# Swapping side chains on a minibinder for a TfoX/Sxy family protein

The target is a TfoX/Sxy family protein from a Myxococcales bacterium.

Target sequence: MAYDEKLAARIRKLLSASQLLGAQQVEEKRVMGKLAFMVNGSMCCSVSEDSLLIRVHPEEREALLSQPHVSAMQMGKRTMRGFVRIAPPAYRSVAALRQWLERGINAGAK

Starting binder: GPSFREQLDEYEGEPVEDMIMAMMWFAERYGAESRKAREALRIFRRYARRGDKERFFRELERL

Computed backbone of the complex, before any changes:
Amino acid sequence: MAYDEKLAARIRKLLSASQLLGAQQVEEKRVMGKLAFMVNGSMCCSVSEDSLLIRVHPEEREALLSQPHVSAMQMGKRTMRGFVRIAPPAYRSVAALRQWLERGINAGAK
Amino acid sequence: GPSFREQLDEYEGEPVEDMIMAMMWFAERYGAESRKAREALRIFRRYARRGDKERFFRELERL
């Protein structure tokens, strides 16, 4: 019960409706109170209690981190360069959430 | 023995990137030296060199 179930429902709806995003195989994995969406065998995003983790192309990372409500994912000194964490204002609208999901799916496809 | 971070640093490549993200969740939630993090490390080491994401996540979901 540690992840935002309303956000998860929004993501499920977008992934099920979005044949254009290439989301042919979608699996959900529950780990440590987070909900990871595995799309075509790769994690495209993960839902937490108050944030959303999105896979990104490493070359886009610096530009995305300069945006408000987007932050790095770190463990001690290790930075996960293929992901960013975004806060609720960044995915409030349907259009914004769809764009983030598209980015995560496209980054996982490579 | 090697630390939590040192055990993860040995691995590279797309298959393990997703697995390492999950390991970071364990360290964030419980601390890198917790029993949960040690159990997660044992599972990670079993599958990481093969890049077997499916079995890794399946076992991890049970922790």

All structures and binding changes described here come from computer prediction, not from measurement.

## Helix 2 and its flanking helices

Q: What does E17Q/D18F do to the starting binder?

A: Predicted binding is reduced, so the start remains the best design so far. In helix 2, the binder's E17 and D18 both form salt bridges with target R55, and D18 also hydrogen-bonds to the backbone of target M43. The swaps remove both charges, a plausible cost, though the variant cannot be placed reliably.

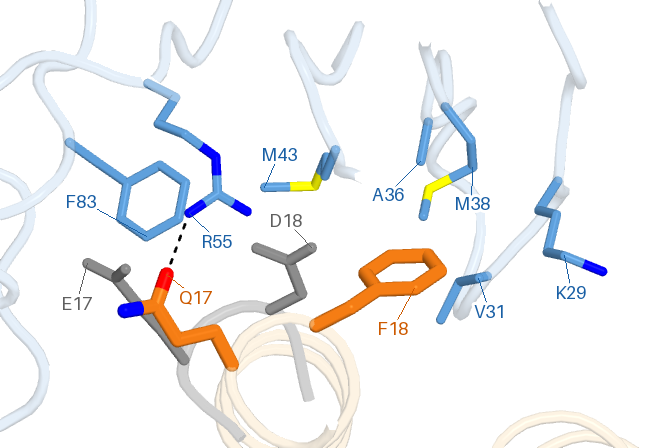
E17Q/D18F near target M43, R55 and F83, with old side chains gray, new ones orange and target residues blue. Here and below, any dashes link polar atoms that lie close in one sampled model; the description keeps to bonds found in a majority of the models.

Q: How does D9Y/M21V/F57W fare?

A: The modelled interface improves, making this the best design so far. In helix 1, Y9 trades a salt bridge with target R78 for packing against M75 and R78 and hydrogen bonds to the M75 and K77 backbone. Binder V21 keeps target L53, M73 and F83 as neighbors and exchanges M80 for M43. In helix 4, W57 covers target K29, V31, M38 and M43, as F57 did, with a larger ring. Any of the three swaps could be responsible.

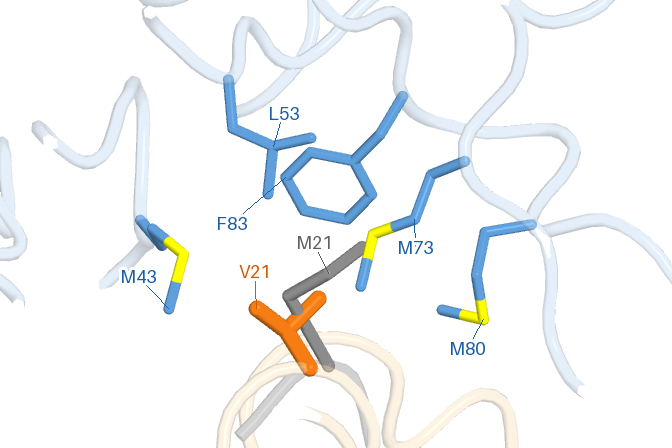
M21V among target M43, L53, M73, M80 and F83.

Q: What follows from F26Y/K53S/W57Q?

A: The modelled interaction gets much weaker, with no dependable bound position, and the swaps are dropped. Binder F26 lay against target V31 and M32, while K53 only grazed G41 and S42. Replacing the broad W57 ring with a polar glutamine seems the likeliest harm.

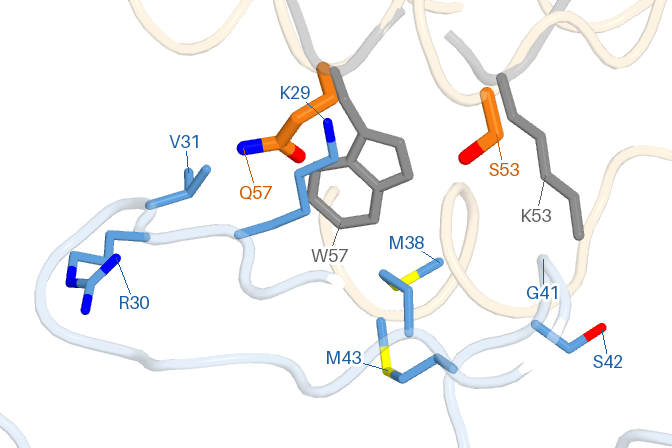
W57Q and K53S, overlaid on the earlier design's pose, near target V31, M38, G41 and M43.

Q: What about E61M, near the end of helix 4?

A: Predicted binding is improved, and the swap is kept. The glutamate only brushed target K29, R30 and V31, whereas methionine rests against K29 and V31. A flexible nonpolar chain probably suits the valine and the lysine's hydrocarbon stem.

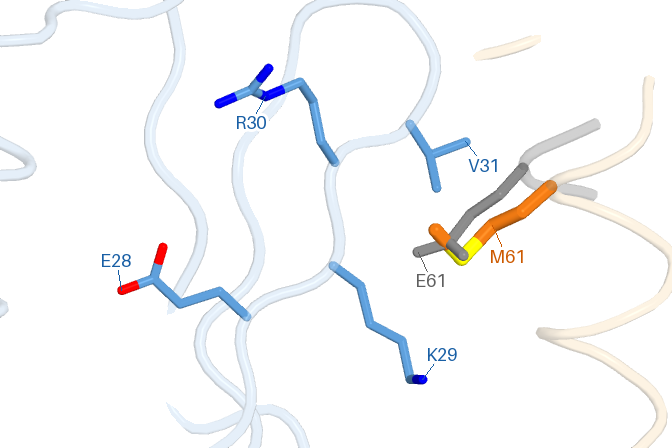
E61M beside target K29, R30 and V31.

## The hydrophobic center and the M75 loop

Q: What is the effect of V21W/L60M?

A: This is expected to be a much weaker binder and is set aside. Binder V21 nestled among target M43, L53, M73 and F83, while L60 hardly reached V31. The variant's placement is uncertain, but tryptophan may be too bulky for the space around position 21.

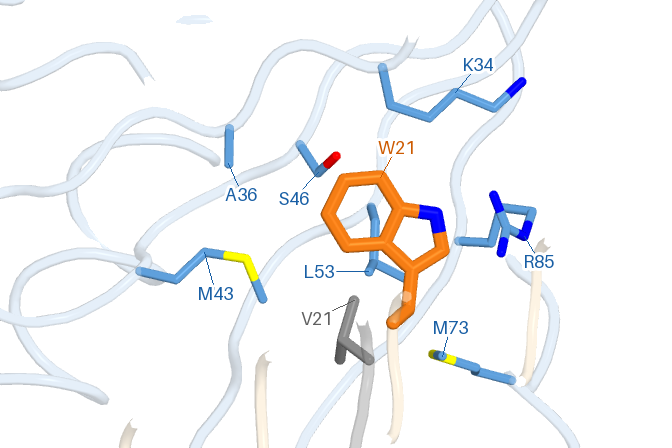
V21W near target M43, L53 and M73.

Q: How does the binder respond to D18S/I20R?

A: The modelled interface deteriorates sharply, so neither swap stays. Binder S18 still touches target M43 but loses the backbone hydrogen bond, and its link to R55 is now an uncharged hydrogen bond. Binder R20 meets target M75 and M80 as isoleucine did, but brings a charge to these nonpolar residues. Binder Y9 also loses its hydrogen bonds to the M75 and K77 backbone.

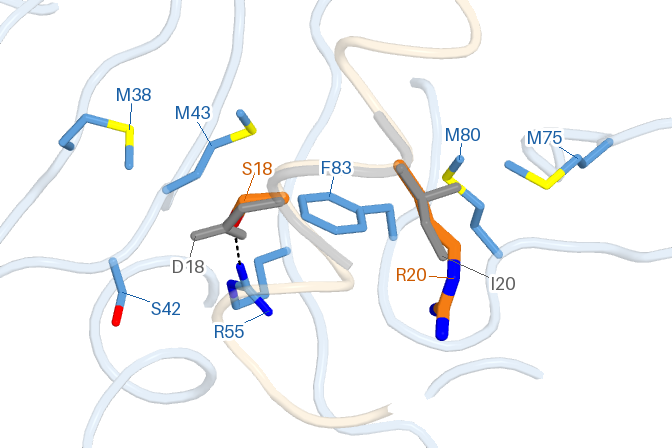
D18S and I20R with target M43, R55, M75 and M80.

Q: What happens with Y9Q/D18S/W57F?

A: The predicted effect is strongly negative, and the step is discarded without a trustworthy model of the complex. It removes the binder's tyrosine from the target's M75–R78 loop, its charge opposite R55 and some ring area over M38. Since F57 served in the starting design, the other swaps look more suspect.

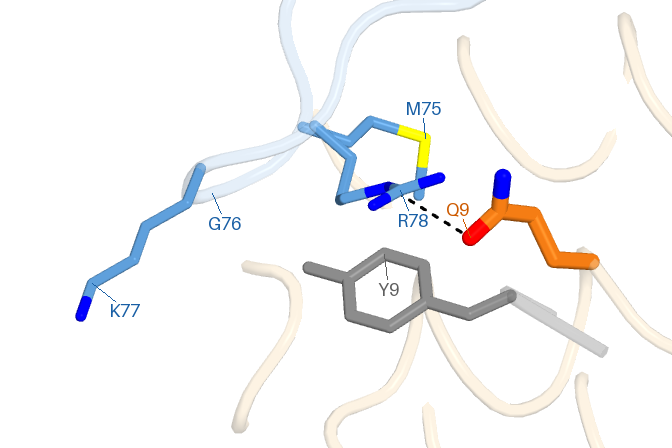
Y9Q beside target M75, G76, K77 and R78.

Q: Where does Y9D/V21M/R29K lead?

A: Predicted binding is reduced, and the best design so far stands. Binder D9 regains its salt bridge with target R78 but gives up the tyrosine's packing and hydrogen bonds. Binder M21 touches target M80 instead of M43, and position 29 stays against target M32. Two swaps undo part of an earlier gain, though their shares cannot be separated.

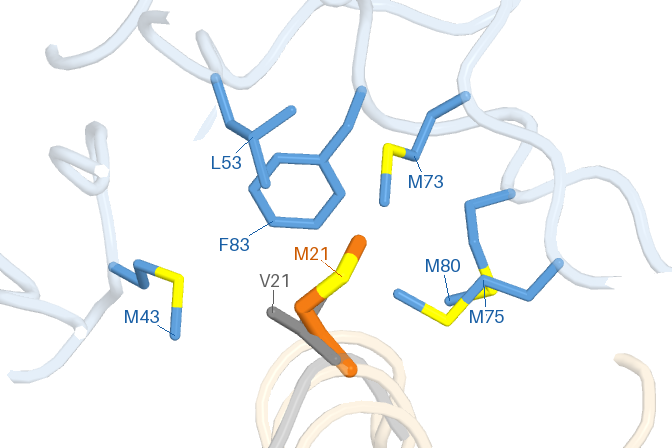
V21M among target M43, L53, M73, M80 and F83.

Q: And L8Y/Y9Q/V21N?

A: The modelled interaction gets far weaker, and the swaps are left behind. Binder L8 only skimmed target M75, while Y9 lay against that loop. No convincing complex emerges, but a polar asparagine at binder position 21 probably sits badly among target M43, L53 and F83.

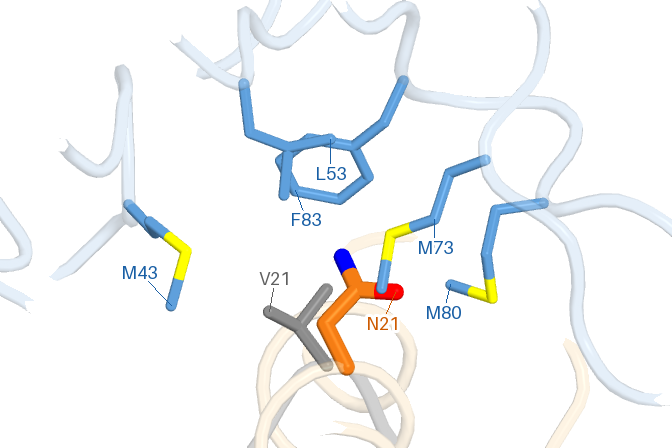
V21N, overlaid on the earlier design's pose, near target M43, L53, M73 and F83.

## The rim of the interface

Q: What comes of R5L/E14Q/R29E?

A: The predicted effect is positive, and this becomes the best design so far. In helix 1, L5 settles against target M75, which arginine scarcely reached. Binder Q14, in a loop, gives up the glutamate's bonds to target S42 and R55, and E29 touches target M32 as before. The new nonpolar contact may help, but no swap is tested alone.

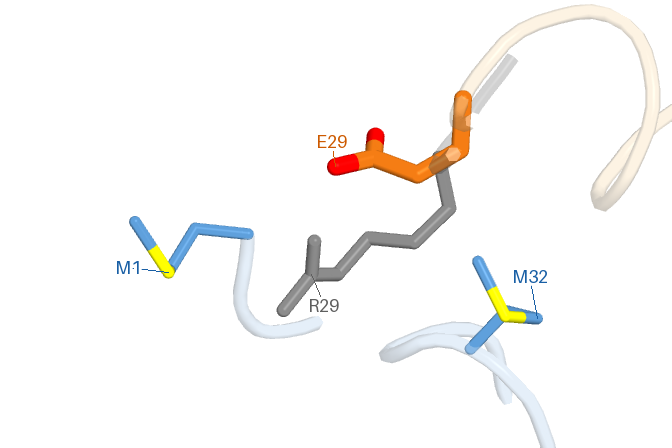
R29E with target M1 and M32.

Q: What does L5W/W25F/E28F change?

A: Predicted binding is greatly reduced, so the step is not kept. Binder W5 touches target M75 and G76, F25 retains the tryptophan's partners V31, M32, K34 and S46, and F28 reaches target M73. Binder V21 loses touch with M73, but the contacts do not account for so large a drop.

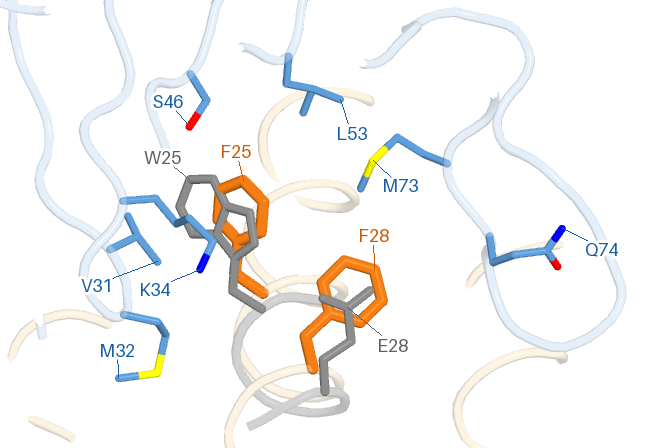
W25F and E28F near target V31, M32, K34, S46 and M73.

Q: How does Y9D/E17A/V21L compare?

A: Predicted binding is essentially unchanged, and the best design so far stays. Binder D9 pairs with target R78 in place of the tyrosine's packing, A17 loses the salt bridge to R55, and L21 keeps most of valine's hydrophobic neighbors. Neither Y9 nor E17 appears indispensable, although gains and losses may cancel here.

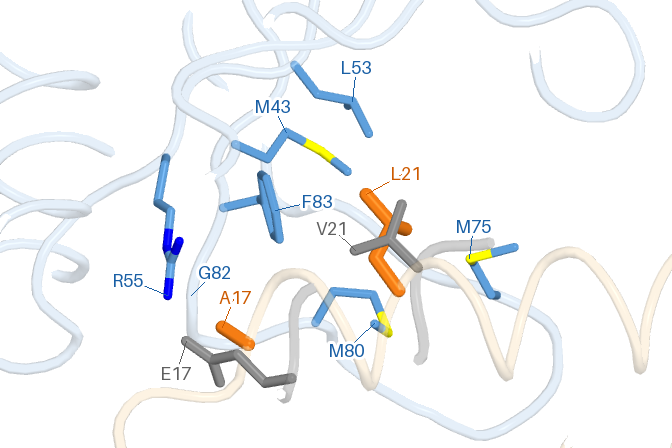
V21L and E17A near target M43, L53, R55, M80 and F83.

## The target's strands around M38 and M43

Q: What does W57A do by itself?

A: The modelled interface deteriorates badly, with no reliable docking position, and W57 stays. Alanine is too short to cover target K29, V31, M38 and M43. This single swap suggests that the patch needs a large side chain.

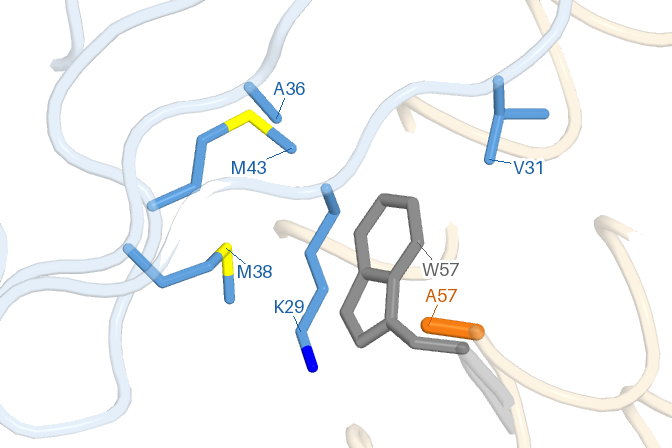
W57A, overlaid on the earlier design's pose, near target K29, V31, M38 and M43.

Q: What does D18F do by itself?

A: The binder is expected to be much weaker, so D18 is retained. Phenylalanine gives up the bonds to target R55 and the M43 backbone and lies against K29, V31, A36, M38 and M43. Binder W57 meanwhile loses M38 and M43. The new ring apparently competes for a surface that was already covered.

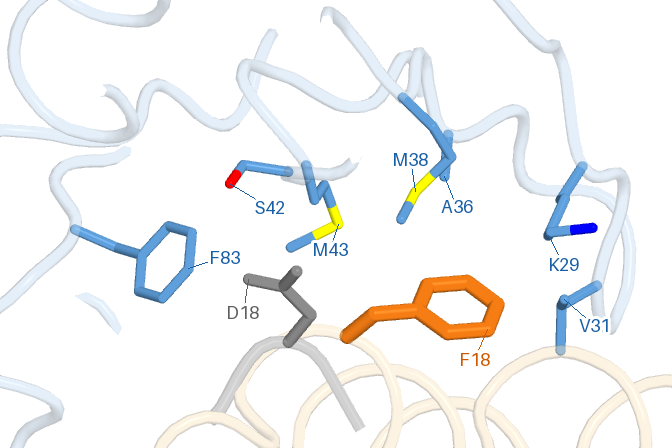
D18F near target K29, V31, A36, M38 and M43.

Q: What is the result of D18W/M24Y?

A: The predicted effect is strongly negative, and both swaps are dropped. Binder W18 trades the aspartate's polar bonds for packing on target K29, M38 and M43, and W57 again loses M38. Binder Y24 keeps target M75 but exchanges M73 for Q74. The likeness to D18F points to position 18.

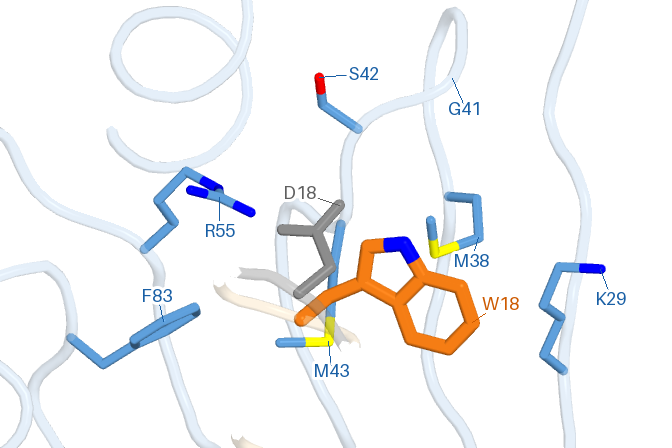
D18W near target K29, M38, M43 and R55.

Q: How does M24I/W25I/W57Y turn out?

A: The modelled interaction gets much weaker, and the step is abandoned. Binder M24 lay against target M73 and M75, while the two tryptophans covered the surface around V31. Shrinking both rings may leave too little packing, though the variant has no credible bound structure to confirm it.

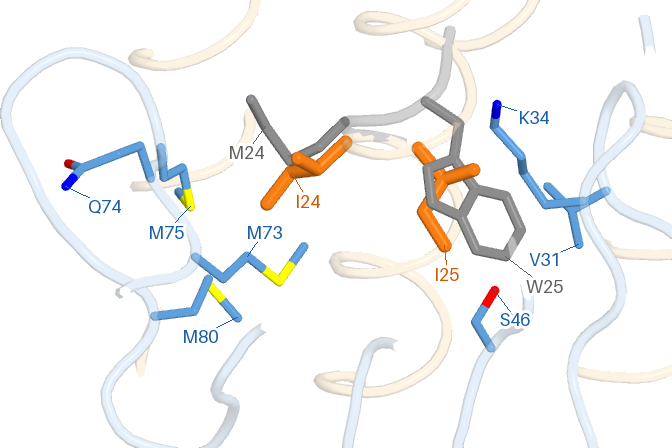
W25I and M24I near target V31, K34, M73 and M75.

## Charged positions and the M32 edge

Q: What does E29H/E54M bring?

A: The modelled interface improves, giving a new best design so far. Binder H29 rests on target M32, as glutamate did. In helix 4, M54 makes no lasting contact, so a salt bridge with target K29 disappears along with a close approach to negatively charged target E27. Relieving that repulsion could help, as could a ring against M32.

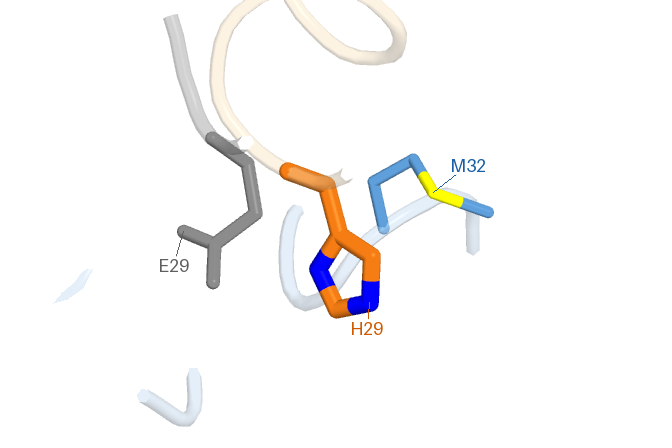
E29H beside target M32.

Q: What is the effect of E17I?

A: Predicted binding is reduced, and E17 stays. The glutamate here hydrogen-bonds to the backbone of target R81 and G82, while isoleucine offers only packing against M80, G82 and F83. Alanine was tolerated in an earlier combination, so a branched side chain beside this backbone may matter as much as the lost bonds.

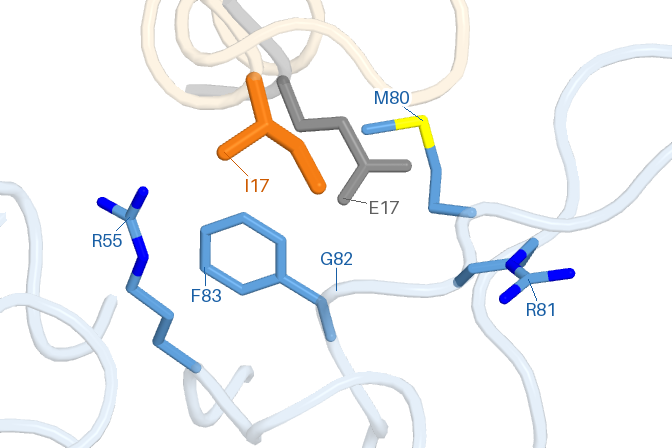
E17I near target M80, R81, G82 and F83.

Q: How does L8F/E12G/F26L fare?

A: This is expected to be a far weaker binder and is not carried forward. Binder F8 gains packing against target M75, and L26 keeps the contact with M32. In the binder's loop, G12 loses salt bridges to target R78 and R81. That loss, with glycine's added flexibility, is a plausible cause.

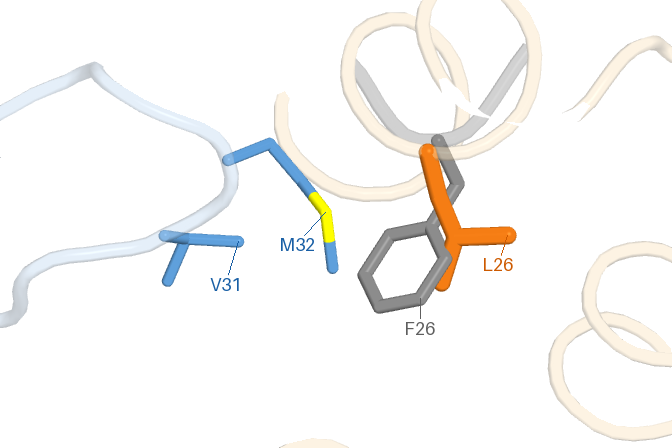
F26L beside target V31 and M32.

## The whole interface

The best design overall carries R5L/D9Y/E14Q/M21V/R29H/E54M/F57W/E61M. Its interface is modelled with confidence, and its predicted binding is greatly improved over the start.

Final binder: GPSFLEQLYEYEGQPVEDMIVAMMWFAEHYGAESRKAREALRIFRRYARRGDKMRFWRELMRL

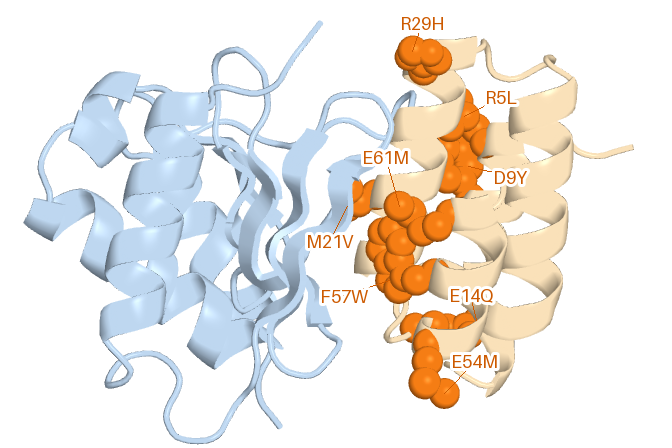
The final complex, with the target pale blue, the binder pale orange and side chains that differ from the start as orange spheres.

The predictions favor a binder that covers the target's methionine-rich face while pairing with its arginines. Single swaps give the clearest support: a large ring at binder position 57 over target V31, M38 and M43, aspartate at 18 for R55 and the M43 backbone, methionine at 61 near V31, and glutamate over isoleucine at 17.

Combined swaps suggest a modest aliphatic side chain at binder position 21, tryptophan at 25, leucine at 5 and tyrosine at 9 along the target's M75 loop, and an acid at 12 facing R78 and R81. The predictions argue against an aromatic ring or serine at 18, a very bulky or polar residue at 21, and a small one at 57.